# Substitutions in a minibinder against an HSP20 family protein

The target is an HSP20 family protein from Thermoactinomycetaceae.

Target sequence: MKTEDFSRWQQLAKQFLGDEFFQDIVGSQGSKASSAYPAVDVYQGKNEVIVLVNLPGVEEFRQVDIKVEGDQLTISGNIAESYGDHEVIISERKQGPFSKTVSLGAPVARKYKHARYRRGVLELRYPKL

Starting binder: GIKVTAEITFDSDGWIELEILRKDDNGDQDIEAYMVDKNDEEDLLELEEAIEEAESEGAEFYYKIQ

A model of the two together, with the target as the first chain:
């Protein structure tokens, strides 16, 4: 795929399919941040599934969108940069929108029973169906 | 010390949401949330325990209906 053709496709996809679709495509093909961002662990117990997400930089739960469909969990959001009037010299941290879908191994309720964000780690507890 | 705030939201669909923000003197944050169906007695007891813990920690409580 030529760079020019890929850039045009990305622009059209973003325009017609939205930022979430564009983010999924770019993330799988090597985004500016880690290709596996955010890192996720899933633990399945008898009655619940626990999801751990390494997600530094969150100040409010509302910054993170979490959707469950059956046994699939999608985590998305946006990490905003606050130094817009400064020149970027090096940028290695994940910045901007992100989205990741993981399999939980079992169907779960659409709403978590409990969530906790502490020290950059998001913990979600979902009852199993 | 630790500064604690708690927001309880009553949703018209019968869900009760509790969000607790704990912030210590170092600026470290601990954000916790519960989602409870008003008809689930076991989860309501757990929610009540979480509210009591926040109260014992000196939480400022805020209430919202949506």

All structures and binding changes described here are computed by a model, not measured.

1. What happens with E32R and M35L in the binder's third strand? E32 hydrogen-bonds to target H114 and lies against H114 and R116, while M35 rests on target K111 and Y112 and shares a backbone hydrogen bond with K113.

Prediction: The variant underperforms in silico, so the starting design remains the baseline. L35 keeps the methionine's contacts, but R32 loses target H114 and brings a positive charge close to R116. The lost bond and the repulsion are plausible causes, though neither substitution is tested alone.

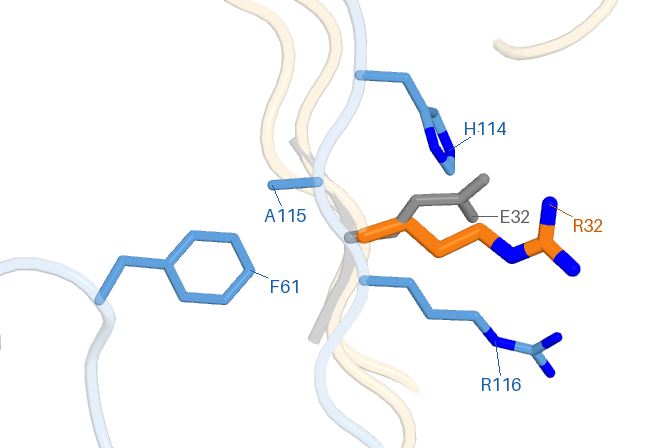
E32R beside target H114 and R116, with the old side chain in gray, the new one in orange and target residues in blue. Each close-up shows one of several predicted models, with close polar atoms joined by dashes; the text follows the consensus of the predictions, so the two can differ.

2. How does the binder fare with W15L and E32Y? W15, on the second strand, leans on target K111, and E32 engages target H114 and R116.

Prediction: It is far less likely to bind, by the model, and the baseline stands. L15 still reaches target K111, while Y32 touches only R116. Binder E17 and E46 gain hydrogen bonds to target Y112 and H114 respectively, apparently too little to offset the smaller side chain at 15, the bulky ring at 32, or both.

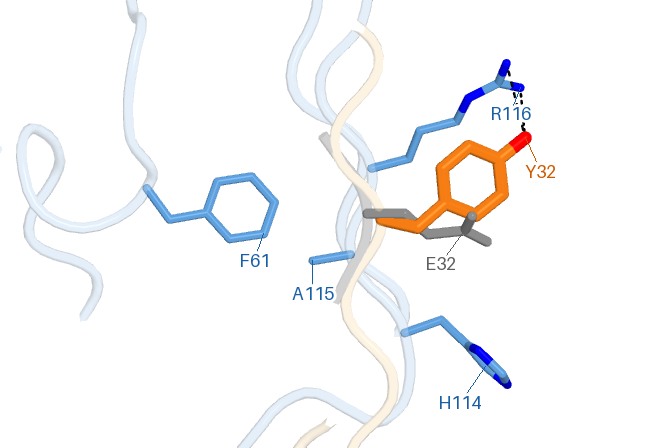
E32Y with target F61, H114, A115 and R116.

3. What if E32Q and D43L remove two negative charges? E32 bonds to target H114, and D43, in the binder's helix, sits against target K113 and forms a salt bridge with it.

Prediction: The pair is predicted to be tolerated, with no gain, and is not kept. Q32 preserves the hydrogen bond to target H114 and the contact with R116, and L43 touches K113 without the salt bridge. This suggests that hydrogen bonding matters more than charge at position 32.

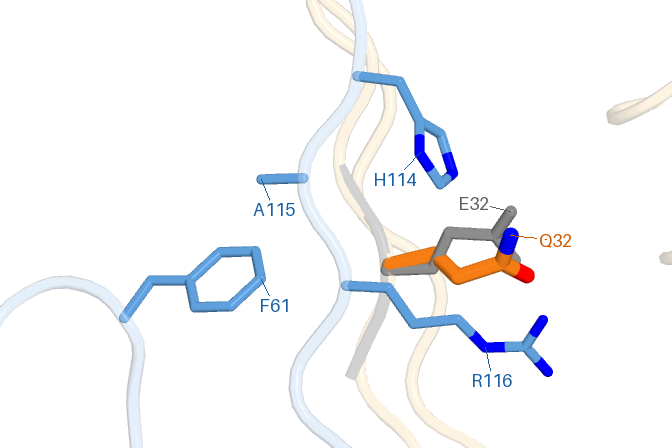
E32Q near target H114, A115 and R116.

4. What do Y34I and K64M do? Y34 lies against target H114, while K64, on the fourth strand, sits near the similarly charged target R62.

Prediction: Predicted affinity decreases, and the baseline is unchanged. I34 still meets target H114, and M64 has no lasting target contact. Binder E32 stops resting on target R116, although binder E17 and M35 gain contacts with Y112 and K113 respectively. An aromatic ring may suit the histidine better than a branched side chain does, but K64M could also contribute.

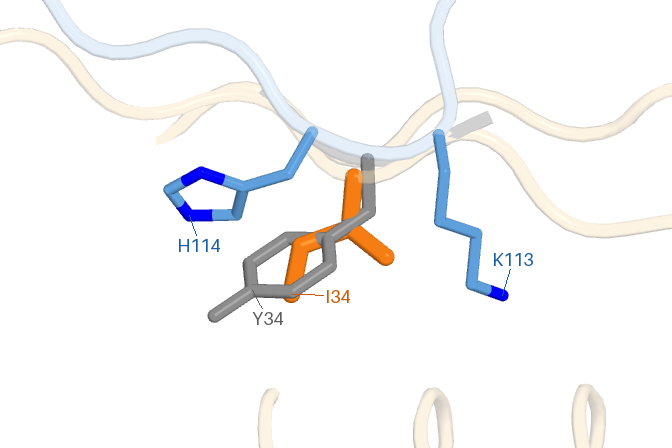
Y34I with target K113 and H114.

5. What follows from R22I and E46Q? R22, on the second strand, is close to the positive charge of target R116, and E46, in the helix, forms a salt bridge with target K113.

Prediction: The combination is predicted to be severely damaging and is dropped. I22 makes no steady target contact, and Q46 only grazes target K113. Binder E32 gains a salt bridge to target R116 but lets go of H114. The cost may come from that rearrangement, the missing bridge to K113, or both.

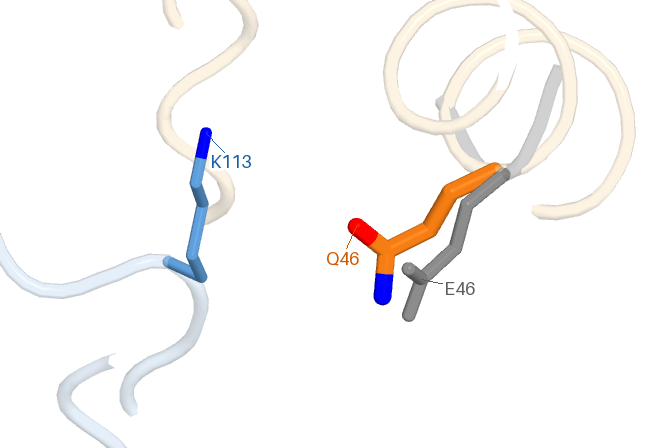
E46Q beside target K113.

6. How does I31M fare alone? I31, on the third strand, nestles against target F61 and Y117, and its backbone hydrogen-bonds to that of Y117.

Prediction: The variant is about as likely to bind as the baseline, by the model, and I31 stays. M31 retains those contacts and also reaches target loop residues V58, E59 and E60. The wider reach brings no evident benefit, perhaps because a flexible methionine costs more to hold in place.

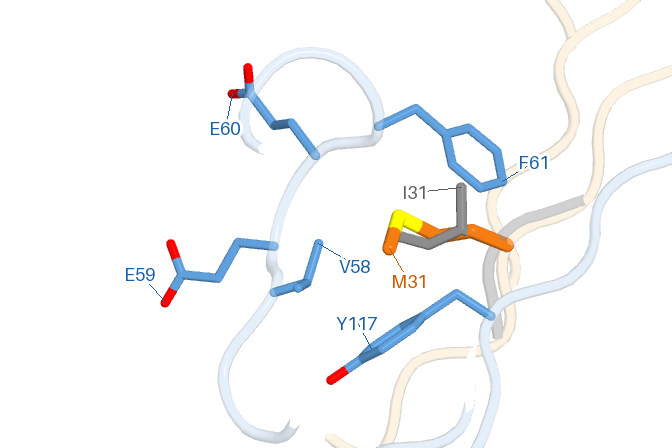
I31M among target V58, E59, E60, F61 and Y117.

7. What is the effect of E17R and Q29I? E17, on the second strand, has no steady target partner, and Q29, on the third, only brushes target E59, Y117, R118 and R119.

Prediction: Predicted affinity increases, and both substitutions enter the baseline. R17 hydrogen-bonds to target Y112, while I29 lightly touches target V58 as well as the glutamine's former neighbors. Binder E19, I31 and A33 gain contacts with target F61, E60 and Y112 respectively. A closer overall fit may explain the gain, which cannot be assigned to either substitution alone.

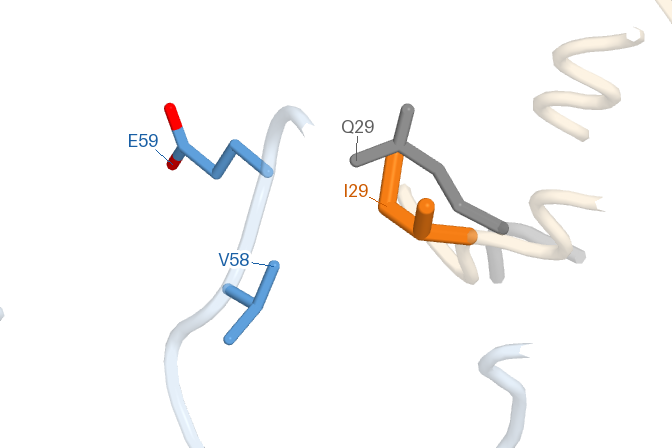
Q29I next to target V58 and E59.

8. What happens with R17W and D43Q? R17 hydrogen-bonds to target Y112, and D43 pairs with the opposite charge of target K113.

Prediction: The variant is less likely to bind, by the model, and is set aside. W17 only skims target Y112, and Q43 has no persistent target contact. Two polar interactions disappear without new packing to replace them, which probably accounts for the decline.

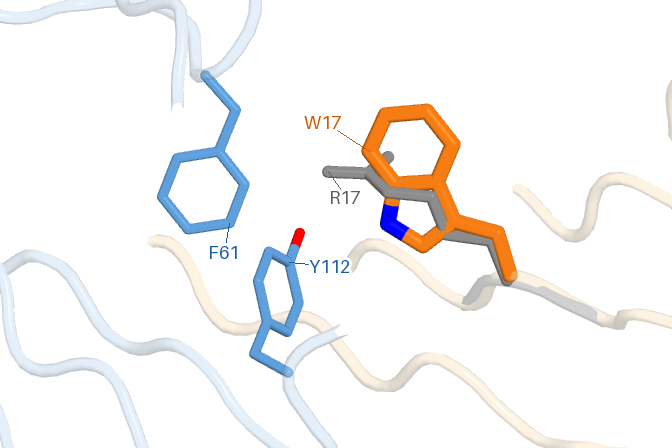
R17W with target F61 and Y112.

9. How do two threonines, Y34T and D43T, compare with the baseline? Y34 rests on target H114, and D43 makes the salt bridge to neighboring K113.

Prediction: They underperform in silico and are not retained. The binder shifts on the target, leaving T34 in faint contact with target K113 and H114, and T43 with K113. Threonine may be too short to replace the ring at 34, and it lacks the charge for a salt bridge at 43.

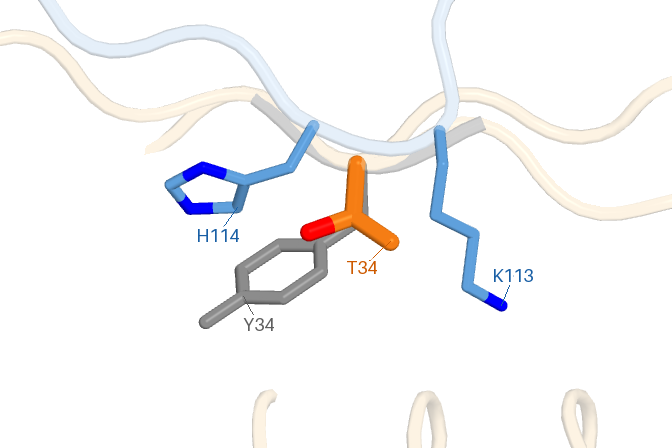
Y34T near target K113 and H114.

10. What does A33V do alone? A33, in the middle of the third strand, touches target F61 and Y112 and shares a backbone hydrogen bond with A115.

Prediction: The substitution is predicted to be advantageous and joins the baseline. V33 keeps the same partners as the binder repositions, while binder R17 loses its bond to target Y112 and binder E19 eases off target F61. Valine's two extra methyl groups probably fill the space by the aromatic rings more fully.

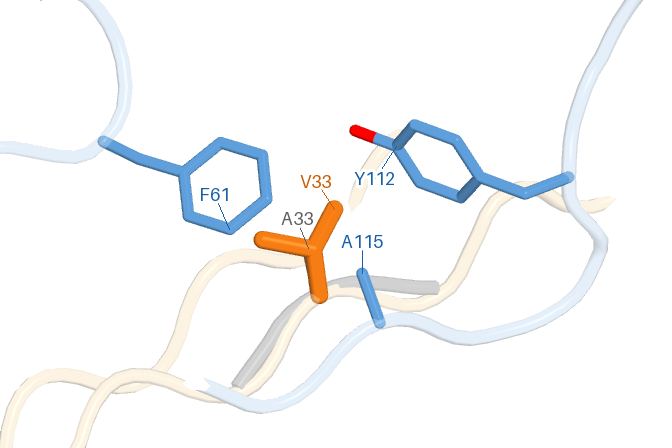
A33V with target F61, Y112 and A115.

11. What comes of I29V and D30E? I29 now lies against target E59, while D30 forms a salt bridge with target R116 and rests on R118.

Prediction: Predicted affinity decreases, so neither is carried forward. V29 makes only glancing contacts, and E30 keeps target R118 but loses the bridge to R116. Since glutamate has the same charge as aspartate, side-chain length may matter at 30, though the looser contact at 29 could share the blame.

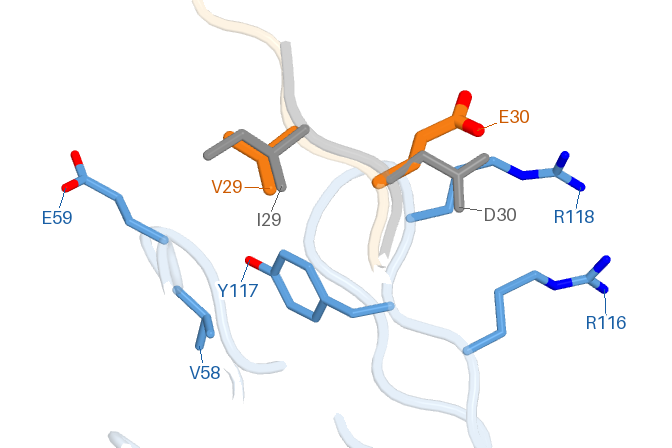
I29V and D30E near target E59, R116, Y117 and R118.

12. What if D30E is paired with E32Y? Both existing residues contact target R116, with D30 also touching R118 and E32 bonding to H114.

Prediction: The variant underperforms by a wide margin in silico, and the baseline holds. The binder moves, with E30 lying on target R118 and Y32 on R116. Both the salt bridge to R116 and the hydrogen bond to H114 are gone, and extra packing by binder I29, V33 and M35 seems unable to replace them.

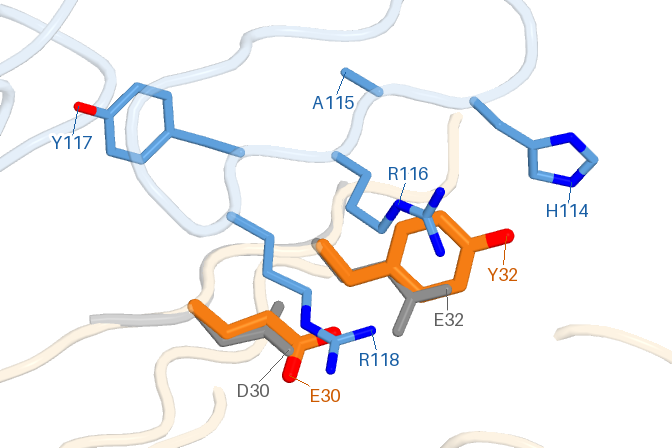
E32Y and D30E alongside target H114, R116 and R118.

13. How do adjacent aromatic residues, E32Y and V33F, fare? E32 contacts target H114 and R116, and V33 sits against target F61 and Y112, its backbone bonded to A115.

Prediction: The variant is much less likely to bind, by the model, and is discarded. Y32 hydrogen-bonds to target R116 instead of H114, and F33 keeps the valine's contacts while also pressing on A115. The binder shifts, its I29 and I31 losing target E59 and E60, although its E46 picks up H114. Phenylalanine may crowd the site, but every variant containing E32Y has fared similarly, so its share is unclear.

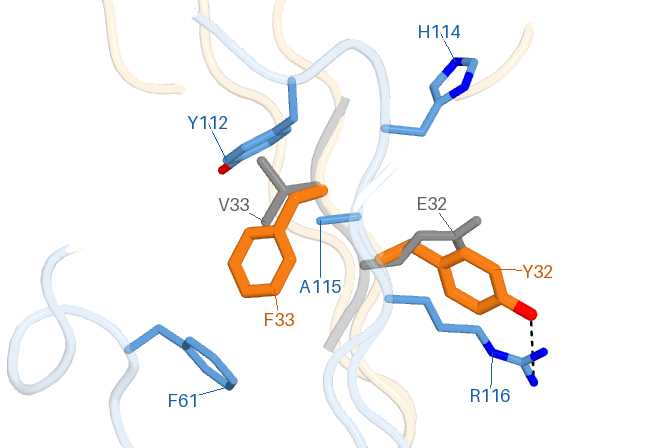
V33F and E32Y with target F61, Y112, H114 and R116.

14. What is the effect of K23R alone? K23, on the second strand, has no consistent contact with the target.

Prediction: Predicted affinity is essentially unchanged, and the baseline keeps K23. R23 just reaches target E59, and binder I29 gains contact with target Y117. The opposite charges seem to meet too loosely here to matter.

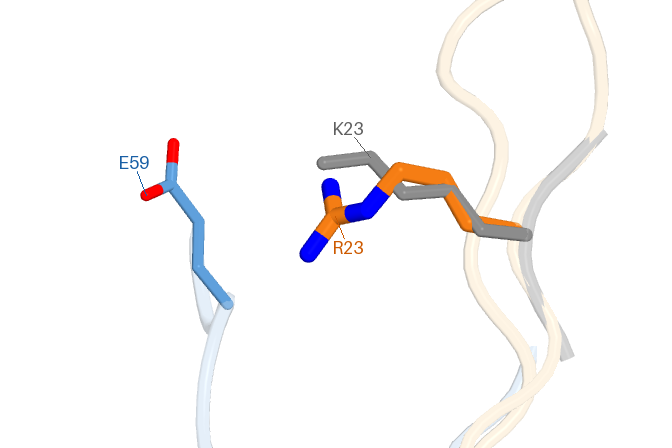
K23R beside target E59.

15. What happens with E19H and V33M? E19, on the second strand, grazes target F61, and V33 sits against target F61 and Y112.

Prediction: The pair is predicted to be highly damaging and is not adopted. H19 has no steady target contact, and M33 keeps the valine's partners, including the backbone bond to target A115. The binder shifts, and its D13 gains a salt bridge with target K111. These contacts do not explain so large a drop, though methionine may fit the site less well.

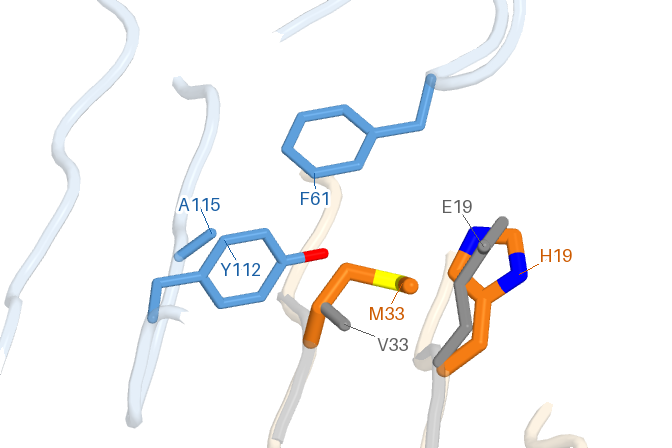
V33M and E19H near target F61, Y112 and A115.

16. What do V33G and M35N do? V33 touches target F61 and Y112, M35 touches target K111 and Y112, and both make backbone hydrogen bonds to the target strand.

Prediction: The variant underperforms in silico, leaving the baseline in place. Both backbone bonds survive a shift of the binder, but G33 has no side chain to meet the rings. N35 keeps the methionine's neighbors and adds a hydrogen bond to the backbone of target Y112. Lost hydrophobic contact and glycine's poor strand-forming tendency are plausible causes.

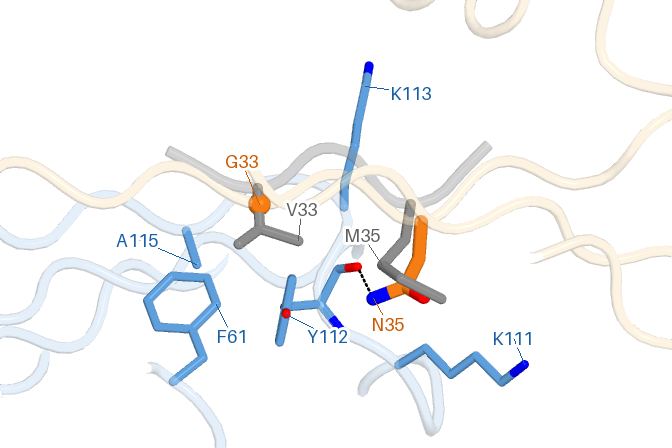
V33G and M35N with target F61, K111, Y112, K113 and A115.

17. How does the binder respond to L21D together with K23R? Neither L21 nor K23, both on the second strand, holds a steady contact with the target.

Prediction: The variant outperforms in silico and becomes the baseline. R23 forms a salt bridge with target E59 and a hydrogen bond to its backbone, while D21 has no lasting target partner. Because K23R alone makes little difference, D21 probably contributes indirectly, perhaps by orienting the arginine.

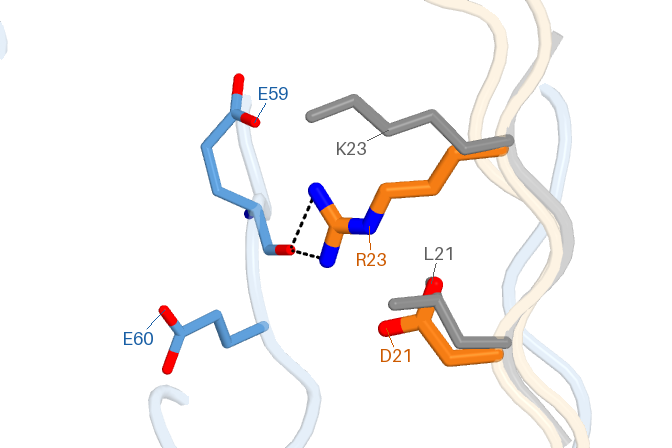
K23R and L21D near target E59 and E60.

18. What results from R22A and D30I? R22 sits near the like charge of target R116, while D30 forms a salt bridge with that arginine and touches target R118.

Prediction: Predicted affinity decreases sharply, and the baseline is retained. A22 has no steady target contact, and I30 merely brushes target Y117 and R118. Binder I29 and I31 gain contact with Y117, but the hold on target E59 and H114 loosens. The lost salt bridge is a likely cause, though R22 may also help position the binder's nearby acidic residues.

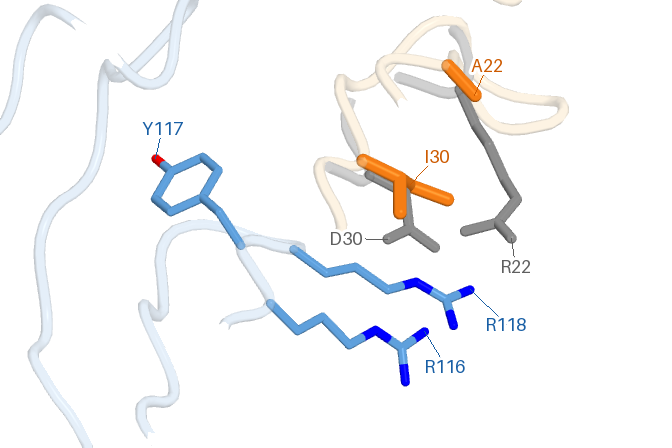
D30I and R22A with target R116, Y117 and R118.

The best design overall is variant 17, which carries E17R, L21D, K23R, Q29I and A33V. By the model, it is far more likely to bind than the starting design, and its interface is predicted with confidence.

Final binder: GIKVTAEITFDSDGWIRLEIDRRDDNGDIDIEVYMVDKNDEEDLLELEEAIEEAESEGAEFYYKIQ

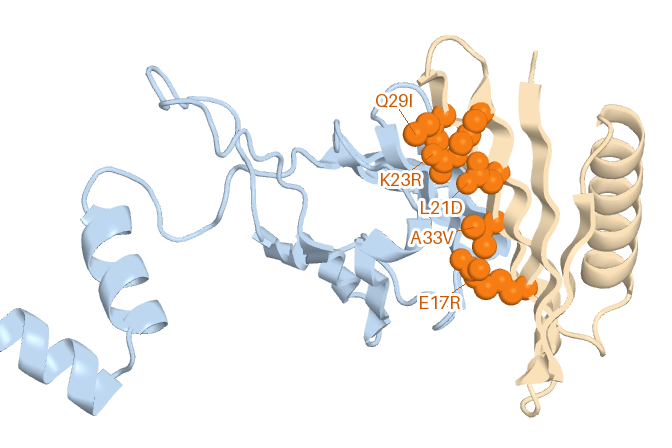
The whole final complex, with the target in pale blue, the binder in pale orange and side chains that differ from the start as orange spheres.

The predictions favor a binder strand that pairs with the target's strand, through backbone hydrogen bonds from binder positions 31, 33 and 35 to target Y117, A115 and K113. Hydrophobic side chains at these positions cover the region around target F61 and Y112. Isoleucine or methionine serves at 31, and methionine is retained at 35. Valine at 33 is the only gain traced to a single substitution.

On the strand's other face, the predictions favor aspartate at 30 for a salt bridge to target R116, glutamate or glutamine at 32 for a hydrogen bond to H114, and tyrosine at 34 against that histidine. Toward target E59, they favor binder R23 accompanied by D21, and I29, whose benefit is seen only together with R17. Acidic residues in the binder's helix complement target K113, although leucine at 43 is tolerated alongside E32Q.

The evidence on what to avoid comes from paired substitutions, so it is less certain. The predictions disfavor arginine or tyrosine at binder position 32, glutamate or isoleucine at 30, glycine or large side chains at 33, and loss of the ring at 34. They also argue for keeping binder R22 despite its closeness to target R116, and against trading the polar bonds to target H114 and R116 for extra packing.